# Substitutions in a nanobody directed at a DUF4286 protein

The target is a DUF4286 domain-containing protein from unclassified Prevotella.

Target sequence: MILLNTSFHLDSVLRDEFLSWINDVYKPAISSSGNFSDFLFARILEEVGQGVDAYCFQCRSASESDAKDWRDNAGVKLMSSFARRFPERVVYFTTLMEIL

Starting nanobody, numbered sequentially: QVQLQQSGGGLVQAGGSLRLSCAASGRTIFVPGIGWFRQAPGKEREFVGGISKITGSTTYADSVRGRFTISRDDAKATVYLQMNSLKPEDTAVYYCATGRSSDYIDDPRFYTIWGQGTQVTVSS

All structures, and all judgments of whether a substitution strengthens, weakens or preserves binding, are computed rather than measured.

Step 1. The binder's CDR3 changes S to L at position 101 and Y to V at position 104. The serine hydrogen-bonds to the target's Y92 backbone; the tyrosine bonds to its R71 backbone and touches V76. For this variant, predicted affinity declines sharply. No reliable pose emerges, so the loss of both hydroxyl groups is only a possible cause. The starting nanobody remains the working design.

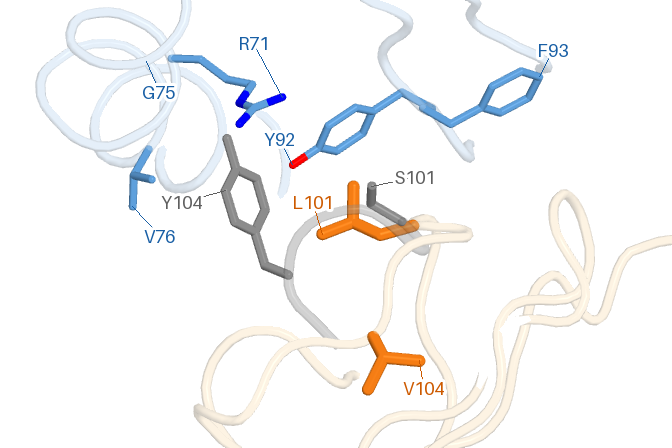
S to L at position 101 and Y to V at position 104, overlaid on the earlier pose, with old side chains gray, new ones orange, and target R71, V76 and Y92 blue. These views use one predicted model apiece and draw its polar contacts as dashes; the text follows the consensus of the predictions, so the two can differ.

Step 2. R to D at position 100 replaces a CDR3 arginine that hydrogen-bonds to the target backbone at A83, F86 and P87. The computed verdict is improved binding, and the substitution is carried forward. The aspartate keeps a backbone pairing with target Y92 and forms a salt bridge with R84, whose positive charge probably suits it better than it does arginine.

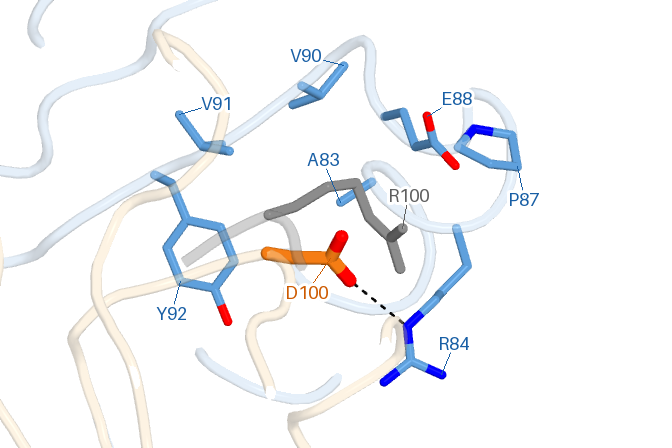
R to D at position 100, with target A83, R84 and Y92.

Step 3. I to L at position 29 (CDR1) and T to S at position 112 (CDR3) alter residues touching target V52 and R84, respectively. For binding, the pair is predicted to be detrimental and is dropped. The leucine retains V52 and adds target G49, but the serine makes no lasting contact and binder D100 loses its salt bridge. A looser hold on R84 may be responsible.

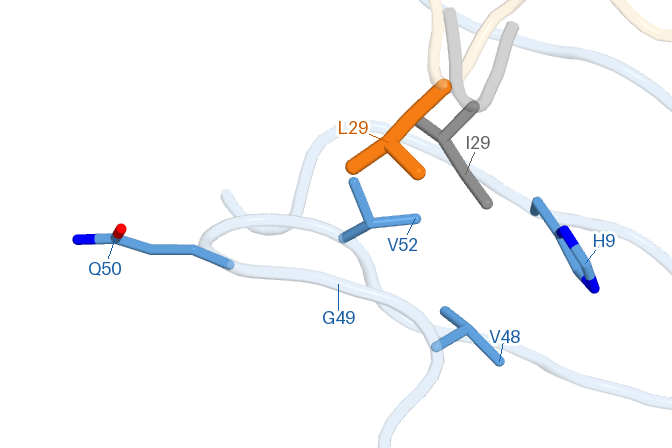
I to L at position 29, with target G49 and V52.

Step 4. CDR3 changes D to N at position 103 and F to W at position 110. The aspartate lies against target F93 and hydrogen-bonds to T94; the phenylalanine touches target V76. This binder roughly matches the working design in predicted affinity and is not kept. The tryptophan also reaches target S80 and R84, perhaps offsetting the lost bond to the T94 side chain.

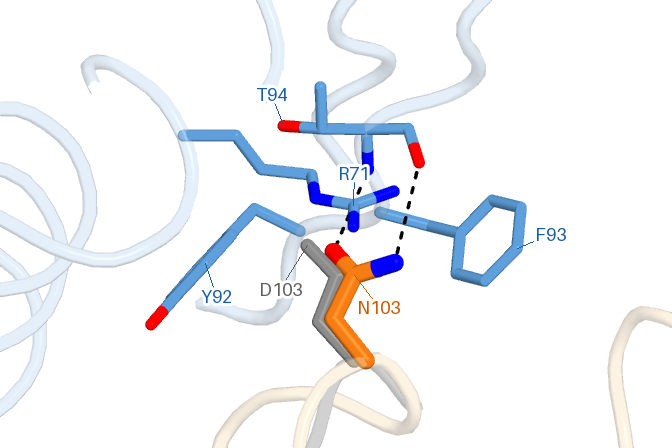
D to N at position 103, with target F93 and T94.

Step 5. D to F at position 100 replaces the salt-bridge partner of target R84, while D to N at position 103 again alters the neighbor of T94. Modelled affinity rises, and both join the working design. The ring rests against target S80, A83, R84 and Y92, and the asparagine keeps a bond to the T94 backbone. Covering this surface between helix and strand may outweigh the salt bridge, although neither substitution is tested alone.

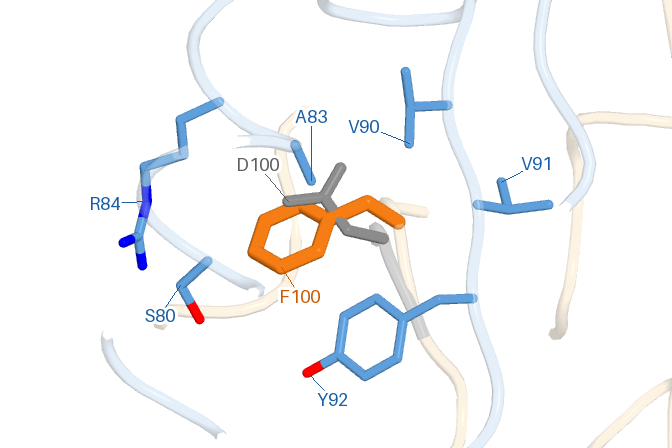
D to F at position 100, with target S80, A83, R84 and Y92.

Step 6. S to V at position 101 and F to H at position 110 change the partners of target Y92 and V76. Predicted affinity declines steeply, and the variant is discarded. Valine's side chain still touches Y92 but cannot hydrogen-bond, and the more polar histidine only grazes the target helix. Either loss could contribute.

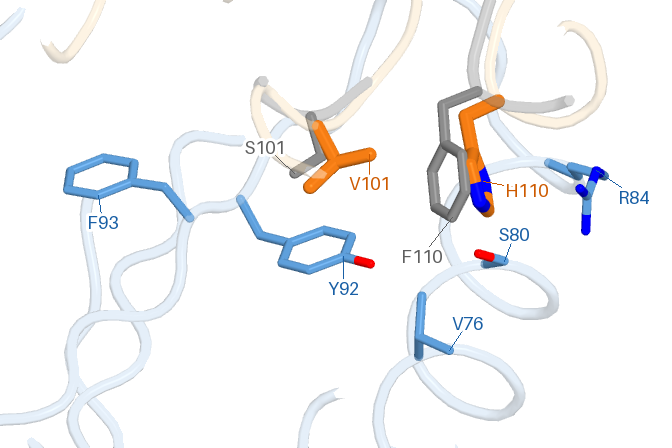
S to V at position 101 and F to H at position 110, with target V76 and Y92.

Step 7. F to K at position 100 and F to I at position 110 replace rings lying on the target helix, around A83 and V76 respectively. The computed verdict is much weaker binding, and neither is retained. The lysine brings positive charge close to target R84, and the isoleucine has no stable contact. Repulsion and lost packing are plausible causes.

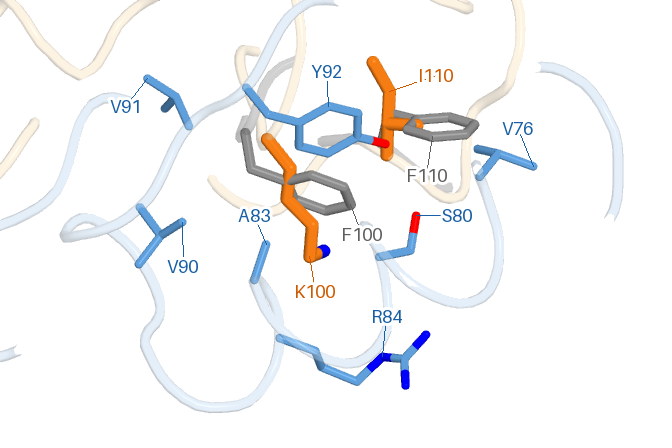
F to K at position 100 and F to I at position 110, with target V76, A83 and R84.

Step 8. CDR3 changes Y to H at position 104 and R to L at position 109. The tyrosine hydrogen-bonds to target R71 and D72, and the arginine's backbone to target R84. For binding, the pair is predicted to be about neutral and is not adopted. The histidine sits against target D72 and V76, and the leucine preserves the backbone bond, suggesting that the tyrosine's hydrogen bonds are dispensable here.

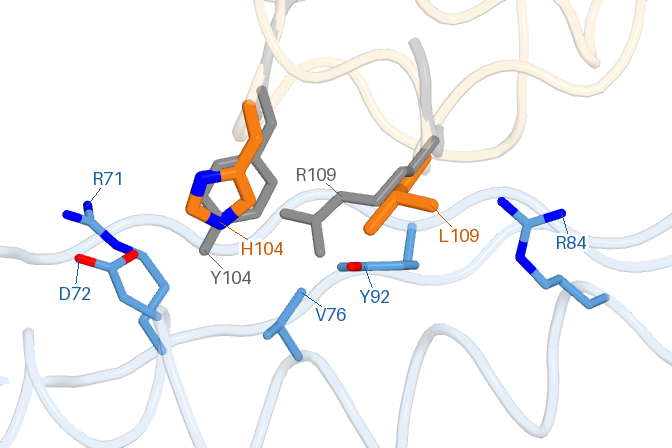
Y to H at position 104 and R to L at position 109, with target D72, V76 and R84.

Step 9. I to F at position 29 enlarges a residue touching target H9 and V52. This binder is predicted to underperform the working design and is set aside. The ring trades H9 for target V48, and neighboring binder F30 loses contact with target H9 and V90. The extra bulk may unsettle CDR1.

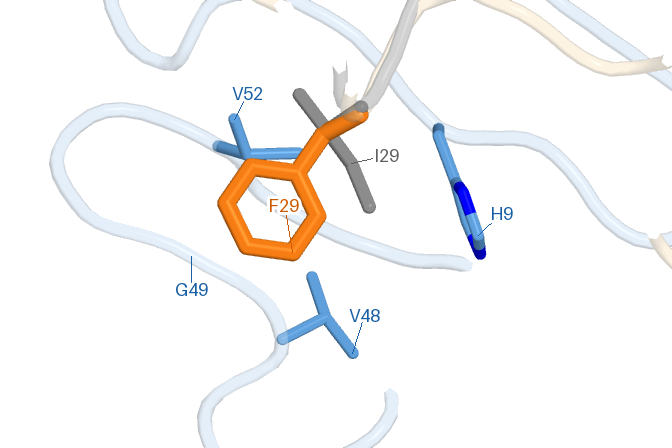
I to F at position 29, with target H9, V48 and V52.

Step 10. R to H at position 27 (CDR1) accompanies S to P at position 102 (CDR3). The arginine forms a salt bridge with target D11 and bonds to the Q50 and G51 backbone; the serine skims target Y92 and F93. Modelled affinity falls, so the working design stands. The proline settles against F93, but the histidine maintains none of the arginine's contacts, a likely cost.

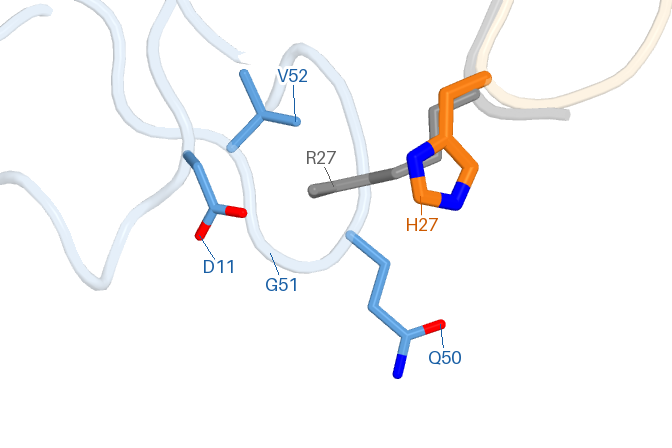
R to H at position 27, with target D11, Q50 and G51.

Step 11. The binder changes F to K at position 30 and G to Y at position 99. The phenylalanine nestles among target H9, L10, V52 and E88 through V91; the glycine brushes V91. Predicted affinity holds roughly steady, and the pair is not kept. Both new residues make only marginal contact and the pose shifts; the contacts do not explain this tolerance.

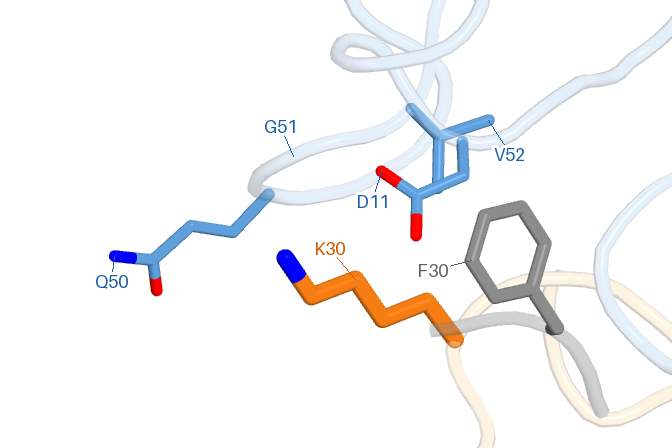
F to K at position 30, with the earlier binder overlaid on the new pose near target D11 and V52.

Step 12. Y to M at position 111 alters a CDR3 residue with no persistent target contact. The computed verdict is essentially unchanged binding, and the tyrosine stays. The methionine is similarly disengaged, which probably explains the result.

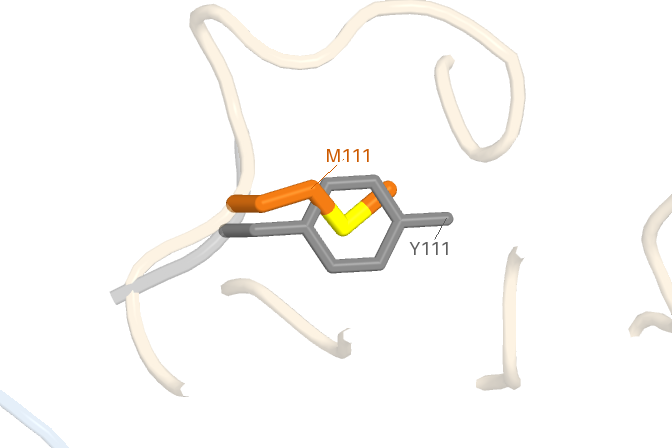
Y to M at position 111, with no target residue near enough to draw.

Step 13. P to Q at position 32 replaces a CDR1 residue touching target V91, and R to E at position 109 reverses a charge beside target R84. For binding, the pair is predicted to be beneficial and enters the working design. The glutamine bonds to the target's Y92 backbone and lies against F93, while the glutamate adds a salt bridge with R84. Either new polar interaction could account for the gain.

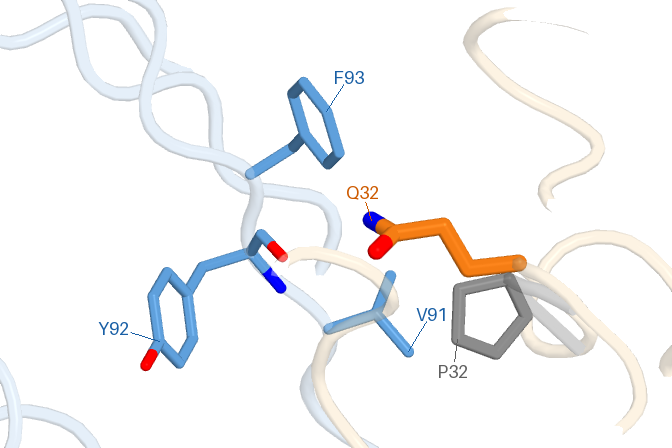
P to Q at position 32, with target V91, Y92 and F93.

Step 14. R to N at position 27 and I to L at position 54 (CDR2) change partners of target D11 and F93. This binder is expected to fall far short of the working design and is dropped. The leucine still meets F93, but the short, neutral asparagine loses the salt bridge, and binder Q32 loses its bond to target Y92. Both losses may matter.

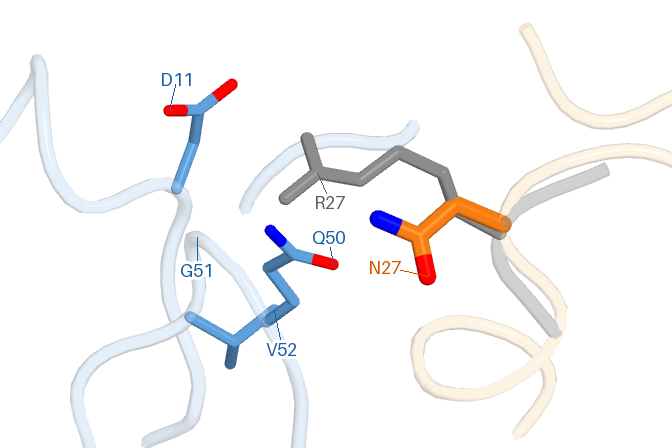
R to N at position 27, with target D11, Q50 and V52.

Step 15. N to E at position 103 and F to K at position 110 replace residues contacting target F93 and T94, and V76, respectively. Modelled affinity falls greatly, and neither is kept. Neither new side chain stays in contact, suggesting that these uncharged patches offer little to long, charged residues.

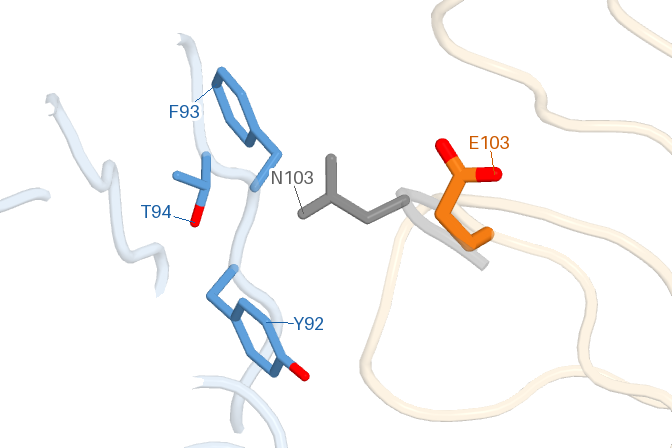
N to E at position 103, with target F93 and T94.

Step 16. S to N at position 101 and E to I at position 109 alter residues bonded to target Y92 and R84. Predicted affinity declines sharply, leaving the working design unchanged. The asparagine retains the Y92 bond, but binder Q32 loses its own, and isoleucine cannot form the salt bridge. Crowding at the strand and lost charge pairing are possible reasons.

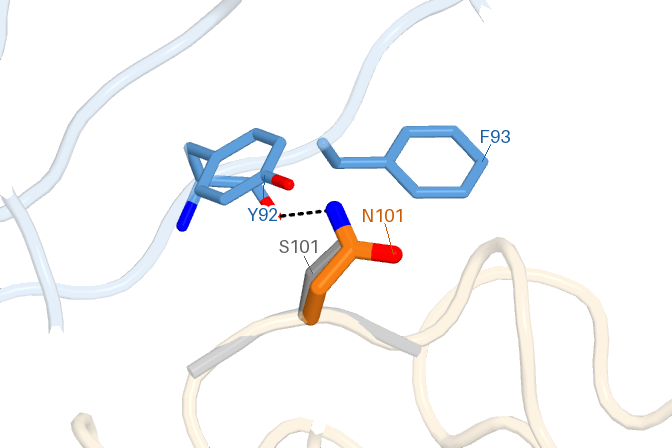
S to N at position 101, with target Y92 and F93.

Step 17. F to Y at position 30 adds a hydroxyl to the ring touching target H9, L10, V52, R89 and V91. The computed verdict is about equal binding, and the phenylalanine stays. The tyrosine keeps these contacts and adds hydrogen bonds to target D11 and R89, which may merely repay the cost of removing water from the hydroxyl.

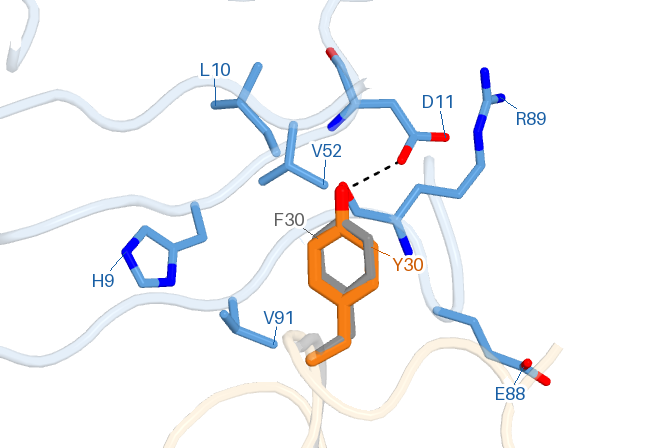
F to Y at position 30, with target H9, D11, R89 and V91.

Step 18. I to Q at position 54 replaces a contact with target F93, and T to A at position 112 alters a residue now clear of the target. For binding, the pair is predicted to be strongly detrimental and is discarded. The glutamine still meets F93 and the alanine grazes target P87, but binder T55 leaves F93 and binder Q32 loses its hydrogen bond. A polar residue here may disturb packing around the target's ring.

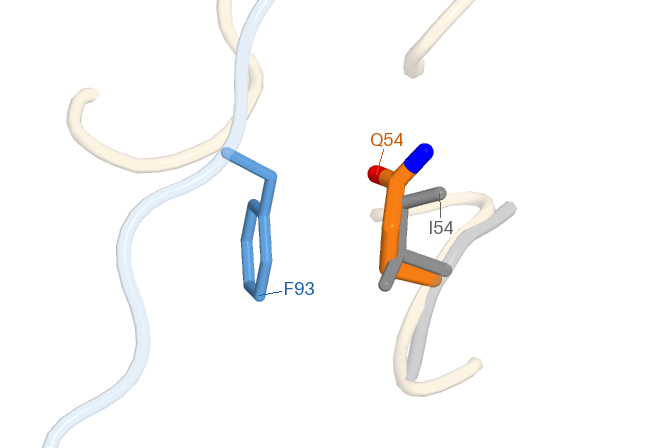
I to Q at position 54, with target F93.

The best design is that of step 13, combining P to Q at position 32, R to F at position 100, D to N at position 103 and R to E at position 109. It is predicted to bind far better than the starting nanobody, with moderate confidence in the modelled interface.

Final sequence: QVQLQQSGGGLVQAGGSLRLSCAASGRTIFVQGIGWFRQAPGKEREFVGGISKITGSTTYADSVRGRFTISRDDAKATVYLQMNSLKPEDTAVYYCATGFSSNYIDDPEFYTIWGQGTQVTVSS

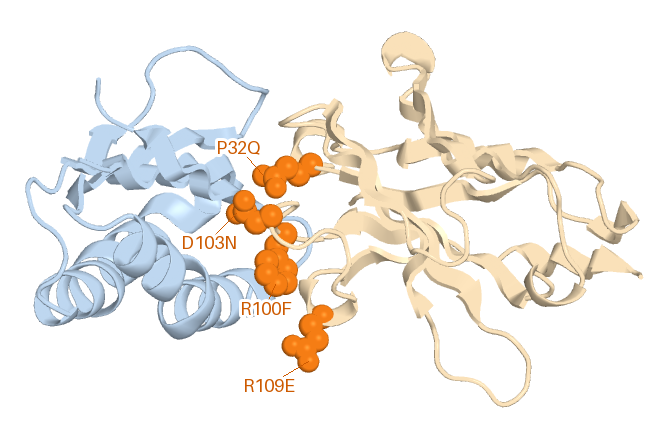
The final complex, with the target pale blue, the binder pale orange and substituted side chains as orange spheres.

The predictions favor a binder that holds the target strand from V91 to T94 and the adjacent helix. Along the strand, they favor hydrogen-bonding side chains at binder positions 32, 101 and 103 (glutamine, a small serine and asparagine), with hydrophobic I54 against target F93. Along the helix, they favor aromatic residues at binder positions 100, 104 and 110, and an acid at 109 facing target R84. In CDR1, they favor R27 for pairing with target D11, and isoleucine at 29; positions 30 and 111 appear more tolerant.

They argue against positive charge near target R84, larger residues at binder position 101, and losing the arginine at 27 or the large hydrophobic ring at 110. Most of these preferences are inferred from paired substitutions, so individual contributions remain uncertain.